The binder covers a patch of β-strands, edged by short stretches of helix, on a NUDIX hydrolase from Bacteroidota. This surface offers aromatic side chains, exposed backbone groups and several acidic residues. The binder is a 66-residue minibinder that lays two helices across it. All structures here are modeled, and the effects on binding are estimates that no experiment has tested.

Target sequence: MITTAGLLLIKDQKLLLAYSNNKKAYYLPGGKVDPGETTLEGLCREIKEELNLTLNPEWCTFYSHVQAMAYGEEPPRVMEQDCFLYPEVDGFEASAEIGDLKFFSTEEYAKEQIQVEGVKIIMDQLKRDGKMI

Starting binder sequence: ETEKERIRRAFNARVSRAGIALVEAIRAFAEERGLSPEETQALYERLNETAREINRDFDELLEAAQ

Folding the sequences together gives this model.
């Protein structure tokens, strides 16, 4: 079981995803939580690394806890992820292993050749809630 | 930032801390009692729905104050 945290940043009813050059897929910005961290603490650390964005943890809203098969893990492993909403902000940029940042609708993501299970689950929840298309 | 936006963010922060704690409690209980993946997922789904409902109810109360 891999414990992770993910950022839900929505603009114009589309969800921000990050492209991993190593995994060749768009996934939710965030990552693995370190020992001794809460999932929110891990989120802030990972987002600073990936997006050069300093989150205010008081502005993060727990949205959903998701379980899914982790993409690209060897051996195959279940991932659990605490997903947090954050208000729309700009000024962030791809950093480190991130090759692209893009806002997706559910229809747009469904056209990707590789679709990460956890992303599909959270997008479906967000769409049902009217937060994205 | 408006005062309503500030109040909303403060409430959301409290819900986030509570949500993290409940996720940890469910995980610990599932491990200790040997819950099936399906039973464990059902608990997380209930938590997720509850958190969204509380946030929606708070949004409605805040909007009604206008």
């Amino acid at each position: 079981m891999i414990t992770t945290a993910g950022l839900l940043l929505i603009k114009d009813q589309k969800l921000l995803l990050a492209y991993s050059n190593n995994k060749k897929a768009y996934y939710l910005p965030g990552g693995k939580v370190d020992p001794g961290e809460t999932t929110l603490e891990g989120l802030c650390r990972e987002i600073k690394e990936e997006l050069n964005l300093t989150l205010n943890p008081e502005w993060c809203t727990f949205y959903s806890h998701v379980q899914a098969m982790a993409y690209g893990e060897e051996p195959p492993r279940v991932m659990e992820q605490d997903c947090f909403l954050y208000p729309e902000v700009d000024g962030f940029e791809a950093s480190a292993e991130i090759g692209d940042l893009k806002f997706f609708s559910t229809e747009e993501y469904a056209k990707e050749q590789i679709q990460v299970e956890g992303v599909k689950i959270i997008m479906d929840q967000l769409k049902r809630d009217g937060k994205m298309i | 930032e408006t005062e309503k936006e500030r109040i909303r963010r403060a409430f959301n922060a409290r819900v986030s801390r509570a949500g993290i704690a409940l996720v940890e409690a469910i995980r610990a209980f599932a491990e200790e009692r040997g819950l099936s993946p399906e039973e464990t997922q059902a608990l997380y789904e209930r938590l997720n729905e509850t958190a969204r409902e509380i946030n929606r109810d708070f949004d409605e109360l805040l909007e009604a104050a206008q």

Each variant is made from, and compared with, the best design so far, called the template. The starting binder is the first template, and mutations are always in the binder.

## Variant 1

Could you tell me whether R27→K improves the predicted affinity of this binder for the target?

Result: No, predicted affinity is steady. On binder helix 1, R27 forms a salt bridge with target E80. Lysine keeps that bridge and also rests against E80, so either positive side chain appears to serve. The template is unchanged.

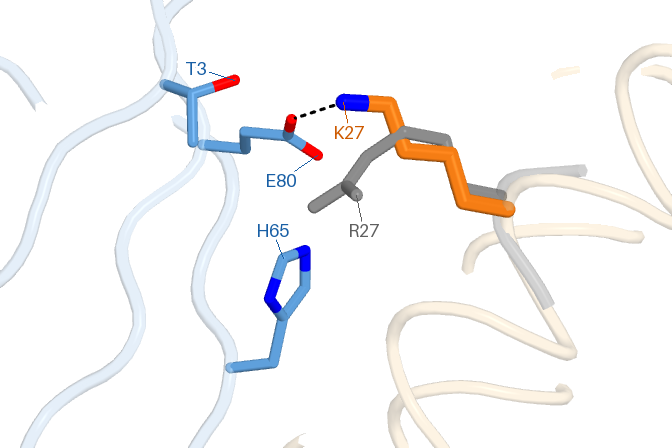
R27→K near target T3, H65 and E80, with the old side chain gray, the new one orange and target residues blue. Throughout, dashed lines are the polar contacts of just the one model drawn; some don't hold up in repeat predictions, and the text doesn't count them.

## Variant 2

Answer with up, down, or flat: how does S16→I + Y44→K affect modeled binding?

Result: Sharply down in the model. Binder S16 hydrogen-bonds to the backbone of target C60 and F62, while Y44, on binder helix 2, lies against target H65 and Q67. The variant cannot be placed reliably, so its contacts are unknown, and this pair alone cannot show which mutation is responsible.

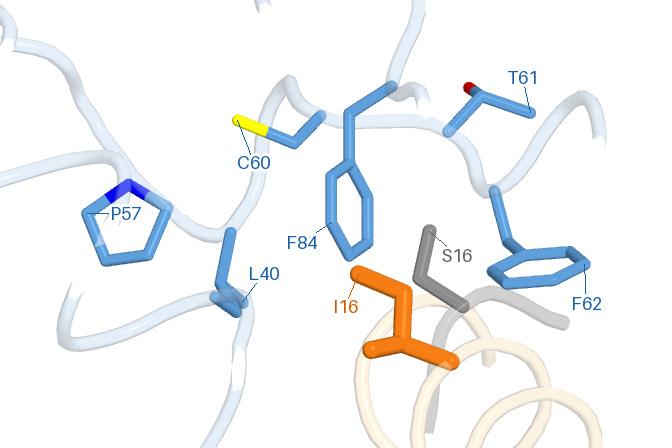
S16→I among target L40, C60, T61, F62 and F84.

## Variant 3

Give a verdict on R27→L: tighter, looser, or the same predicted binding?

Result: Looser, by prediction. Leucine has no charge with which to replace the salt bridge from binder R27 to target E80. Since lysine is tolerated, the lost charge is a plausible cause, although the variant has no dependable bound structure to confirm it.

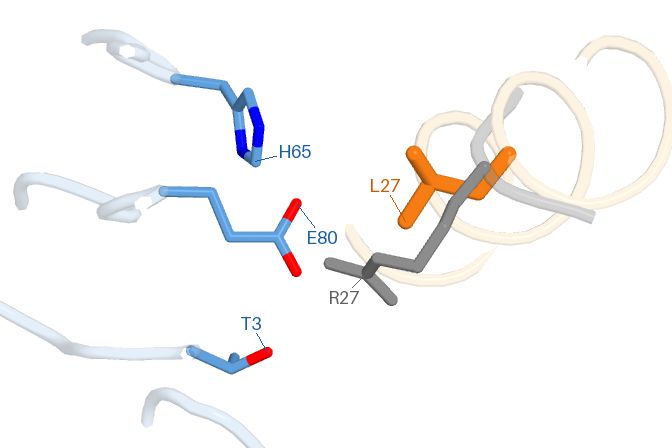
R27→L laid onto the template's pose, near target T3, H65 and E80.

## Variant 4

What do you predict Y44→Q + N48→I does to target engagement?

Result: Weaker engagement is expected. On binder helix 2, N48 hydrogen-bonds to target S64 and the backbone of H65. An isoleucine side chain cannot do this, and glutamine at 44 removes the ring that meets target H65 and Q67. Either loss could matter, and the variant's placement is uncertain.

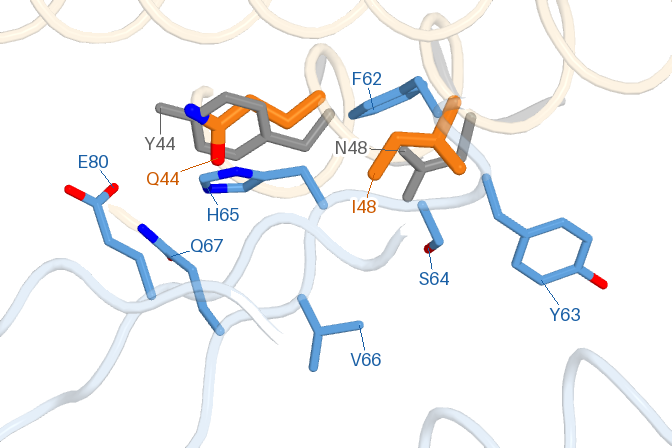
Y44→Q + N48→I laid onto the template's pose, near target S64, H65 and Q67.

## Variant 5

Is V23→A predicted to be favorable or unfavorable for binding?

Result: Neither; it looks neutral in the model. V23, on binder helix 1, touches target F62 and H65, whereas alanine reaches only H65. New contacts elsewhere, including a hydrogen bond from binder R52 to target Q125, may offset the loss. The template keeps valine.

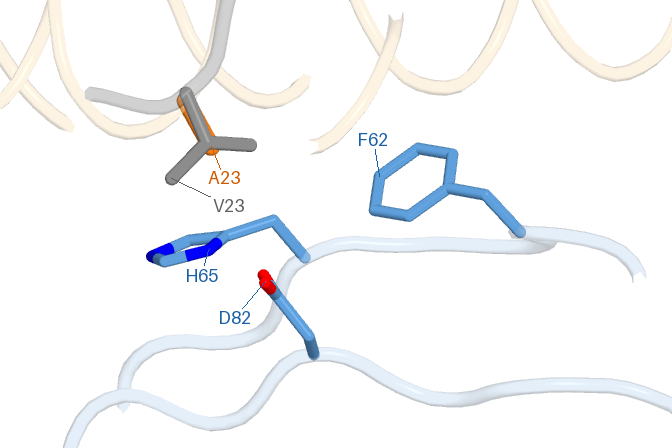
V23→A beside target F62, H65 and D82.

## Variant 6

Could you say whether S16→I alone improves computed affinity?

Result: No, computed affinity holds steady. Isoleucine gives up serine's hydrogen bonds to the target backbone but nestles among target L40, C60, T61, F62 and F84, while binder I20 loses touch with F84. Nonpolar packing seems to repay the lost bonds. This points to Y44→K, alone or in combination, as the liability in variant 2. The template keeps serine.

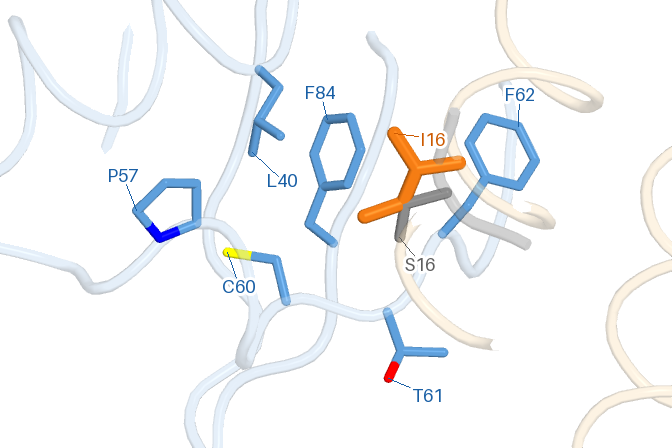
S16→I with target L40, P57, C60, T61, F62 and F84.

## Variant 7

Up, down, or flat: how does N12→R affect predicted binding?

Result: Up, by a large predicted margin. On binder helix 1, N12 touches and hydrogen-bonds to target T61, and arginine keeps only the packing. Binder S16 also loses its bond to target C60, and binder R52 its salt bridge to target D129, so the contacts do not explain the gain. Extra positive charge near an acidic surface is one possibility. N12→R joins the template.

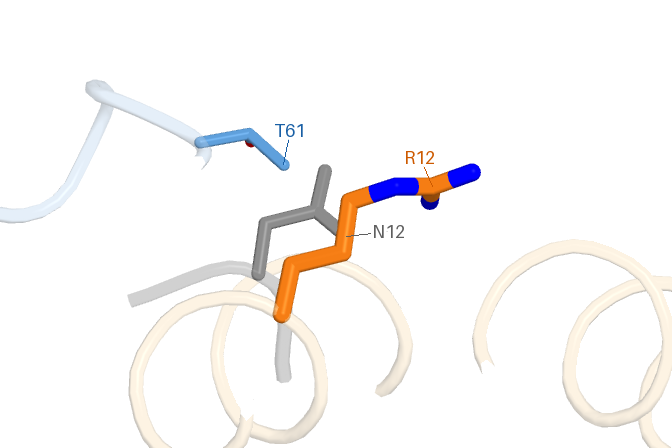
N12→R beside target T61.

## Variant 8

What is your verdict on S16→T + R27→K: tighter, looser, or the same in the model?

Result: Much tighter in the model. Threonine keeps serine's hydrogen bond to the backbone of target F62, regains the one to C60 and reaches F84, plausibly because it offers both a hydroxyl and a methyl group. Binder K27 retains the salt bridge to target E80 and adds a hydrogen bond to target T3, while binder Y44 slips off target Q67. R27→K is neutral on the earlier template, but neither mutation is tested alone on this one. Both join the template.

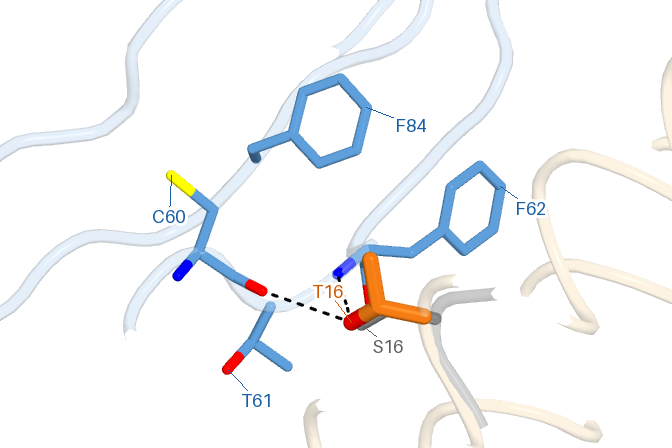
S16→T among target C60, T61, F62 and F84.

## Variant 9

What consequence do you predict R9→I has for target engagement?

Result: No real change is expected. Early in binder helix 1, R9 leans on target E58 and W59. Isoleucine retains only the W59 contact, which suggests that a nonpolar surface against this ring is enough. The template keeps arginine.

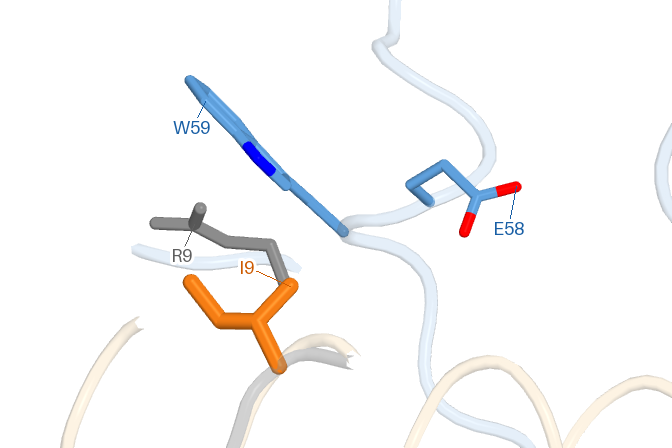
R9→I beside target E58 and W59.

## Variant 10

Is V23→L + Y44→S favorable or unfavorable for modeled binding?

Result: Strongly unfavorable, as modeled. Binder position 23 still touches target F62 and H65, and position 44 still touches H65. Farther along helix 2, however, binder R52 loses its hydrogen bonds to target S64 and Q125, and binder R56 its salt bridge to target D129. Enlarging one side chain while shrinking the other may shift how the helices sit.

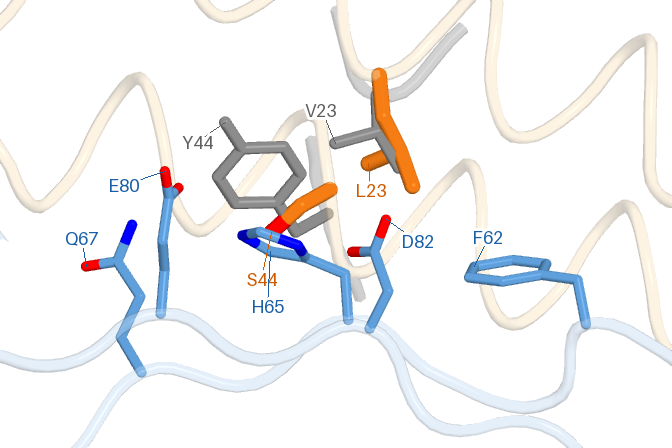
V23→L + Y44→S near target F62, H65, Q67, E80 and D82.

## Variant 11

Would you tell me whether R12→V + R52→V improves predicted affinity?

Result: No, predicted affinity drops steeply. V12 rests on target T61, which R12 only grazes. V52 touches target Y63 and D129 but lacks arginine's hydrogen bonds to target S64, Q125 and the Y63 backbone, and binder R56 loses its bridge to D129. Lost polar contacts and reduced positive charge may both contribute, but the mutations cannot be separated here.

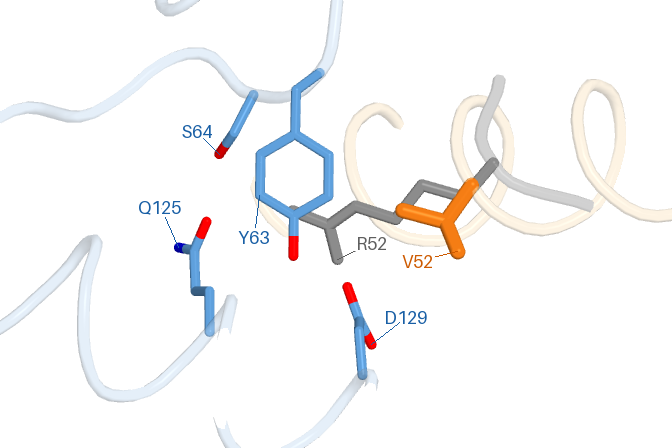
R52→V near target Y63, S64, Q125 and D129.

## Variant 12

Answer up, down, or flat: where does R12→Y + A13→Q take computed binding?

Result: Computed binding goes down. The template's R12 and A13 only brush target T61 and E58, respectively. Tyrosine now lies against T61, and glutamine meets E58 and hydrogen-bonds to its backbone. These added contacts do not account for the decline, which might reflect lost charge at 12 or added bulk at 13.

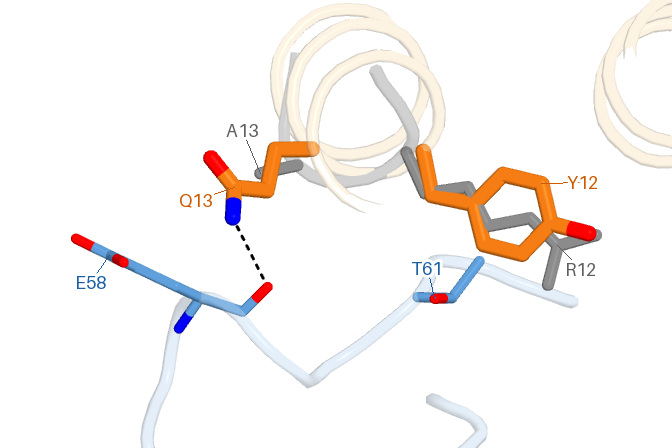
R12→Y + A13→Q beside target E58 and T61.

## Variant 13

Give a verdict on N48→T: is binding predicted to be tighter, looser, or the same?

Result: Far looser, by prediction. Threonine preserves the hydrogen bond to target S64 but not the one to the H65 backbone. Binder R52 also trades its bonds to target Y63 and S64 for a salt bridge with D129. Asparagine's longer reach probably suits this strand better than a short, branched side chain.

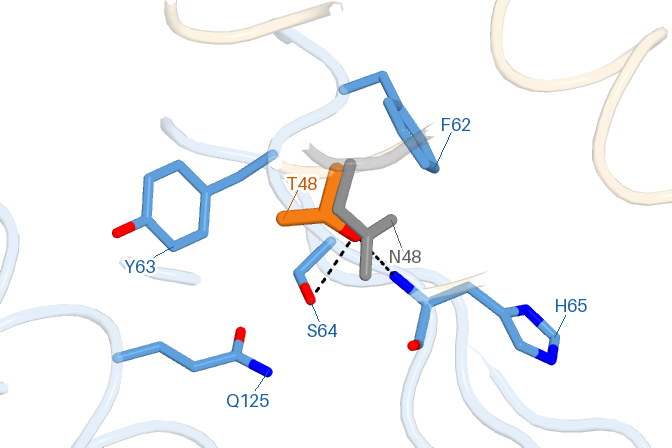
N48→T near target F62, Y63, S64, H65 and Q125.

## Variant 14

Can you predict the consequence of A13→L for target engagement?

Result: Much weaker engagement is expected. Leucine presses on target E58, which alanine scarcely reaches. Some contacts appear elsewhere, including a hydrogen bond from binder R12 to target T61, but binder R52 again exchanges its bonds to target Y63 and S64 for a D129 salt bridge. A bulky nonpolar group beside an acidic residue may unsettle the fit.

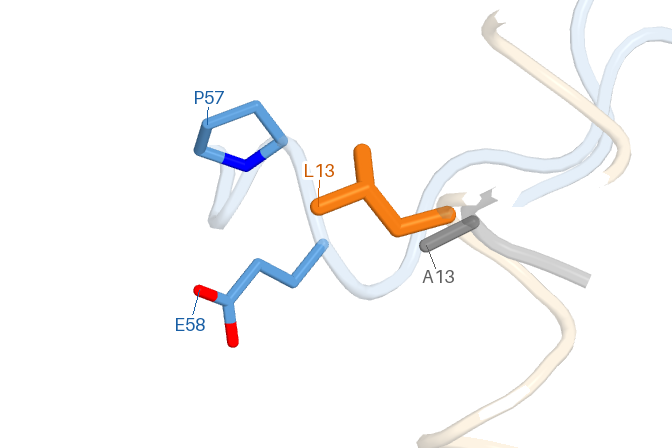
A13→L beside target P57 and E58.

## Variant 15

Is V23→L alone expected to be favorable or unfavorable for binding?

Result: Unfavorable in the model. Leucine touches target F62 and H65 just as valine does, so the contacts offer no clear cause. Because alanine is tolerated on an earlier template, space may be limited. The loss is smaller than in variant 10, suggesting that Y44→S adds to the damage there.

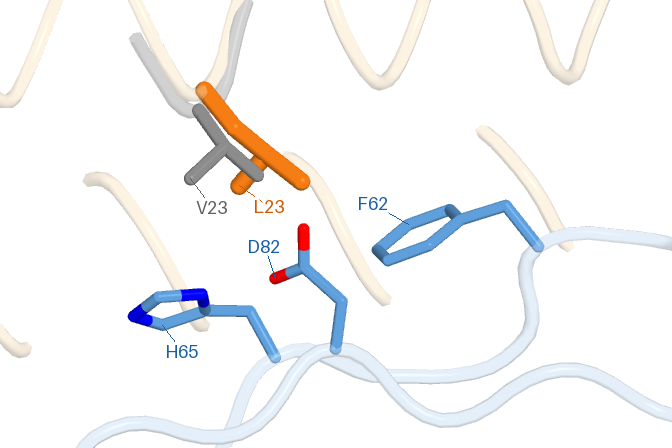
V23→L beside target F62, H65 and D82.

## Variant 16

Could you tell me whether R17→H + R52→W improves modeled affinity?

Result: No, modeled affinity drops. On binder helix 1, R17 forms a salt bridge with target E58, whereas histidine makes no lasting contact. Tryptophan at 52 keeps the bond to the backbone of target Y63 and spreads over Y63, Q125 and D129, but loses the hydrogen bonds to S64 and Q125. Each mutation removes a positive charge near an acidic residue, so either could be costly.

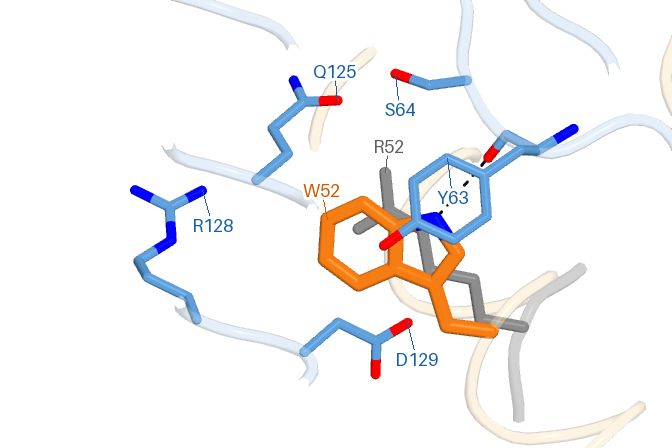
R52→W near target Y63, S64, Q125, R128 and D129.

## Variant 17

Up, down, or flat: how does N48→G affect predicted binding?

Result: Predicted binding goes down. Glycine only skims target F62 and Y63, forfeiting the hydrogen bonds to S64 and H65. Binder R52 loses its bonds to target S64 and Q125 and replaces binder R56 as the salt-bridge partner of target D129. Glycine and threonine both lose the H65 backbone bond, a likely shared cause, though the contacts do not explain why glycine costs less.

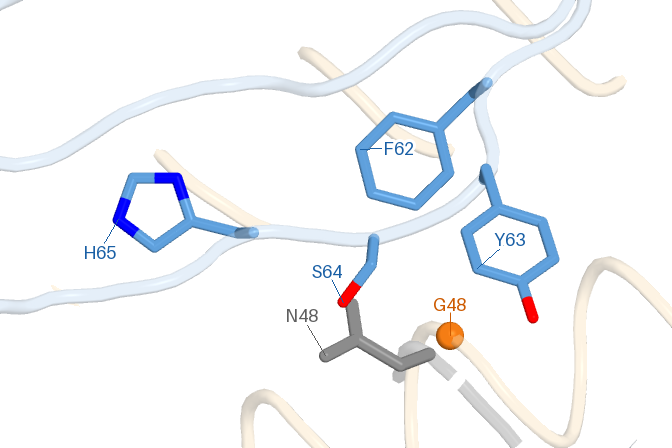
N48→G beside target F62, Y63, S64 and H65.

## Variant 18

What is your verdict on R9→E + L47→F: tighter, looser, or the same computed binding?

Result: Much looser, as computed. Binder E9 still touches target W59 but brings a negative charge close to target E58. On helix 2, phenylalanine takes over leucine's contact with target F62, while binder A51 loses its own, and binder R52 gives up its bonds to target Y63 and S64. Repulsion and crowding are both plausible, and neither is isolated.

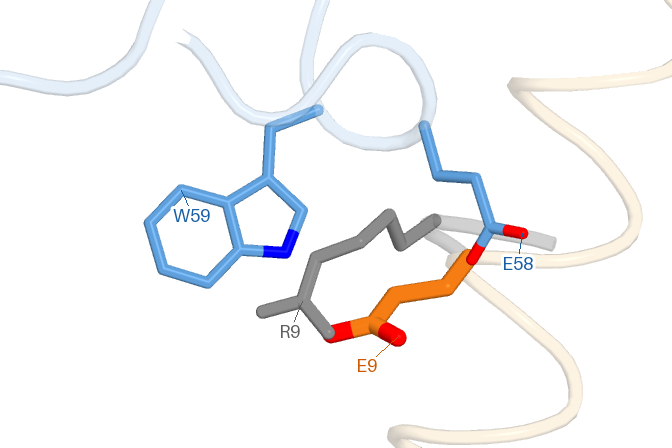
R9→E beside target E58 and W59.

## The best design

The best design carries N12→R + S16→T + R27→K. It has a confidently modeled interface and is predicted to bind far better than the starting binder.

Final binder sequence: ETEKERIRRAFRARVTRAGIALVEAIKAFAEERGLSPEETQALYERLNETAREINRDFDELLEAAQ

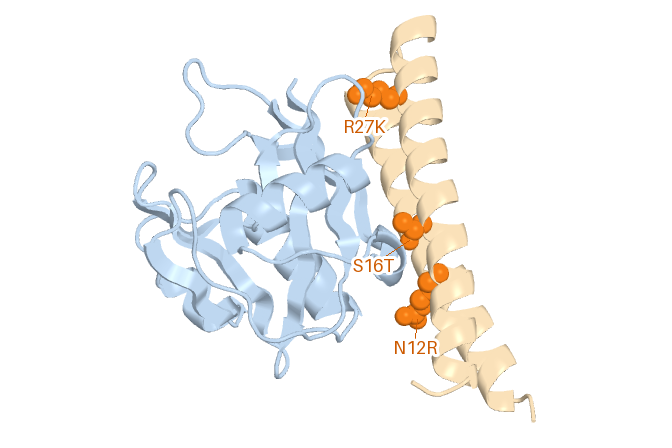
The final complex, with the target pale blue, the binder pale orange and the side chains that differ from the start as orange spheres.

## What this target wants

Along binder helix 1, the predictions favor positive charge. Arginine at 12 gives the clearest single gain despite little direct contact, R17 pairs with target E58, and lysine or arginine at 27 pairs with target E80. Position 9 accepts arginine or isoleucine against target W59. Threonine at 16, favored together with K27, combines bonds to the target backbone with packing against target F62 and F84.

Binder I20, V23, L47 and A51 cover the aromatic center of the site. On helix 2, the predictions favor asparagine at 48 for its bonds to target S64 and H65. Paired mutations also support keeping tyrosine at 44 and arginine at 52, while binder R56 supplies an untested salt bridge to target D129.

The models argue against bulk at binder positions 13 and 23, an uncharged leucine at 27, replacing N48 and, less certainly, an acidic side chain near target E58. Extra contacts alone are a poor guide to predicted binding on this surface.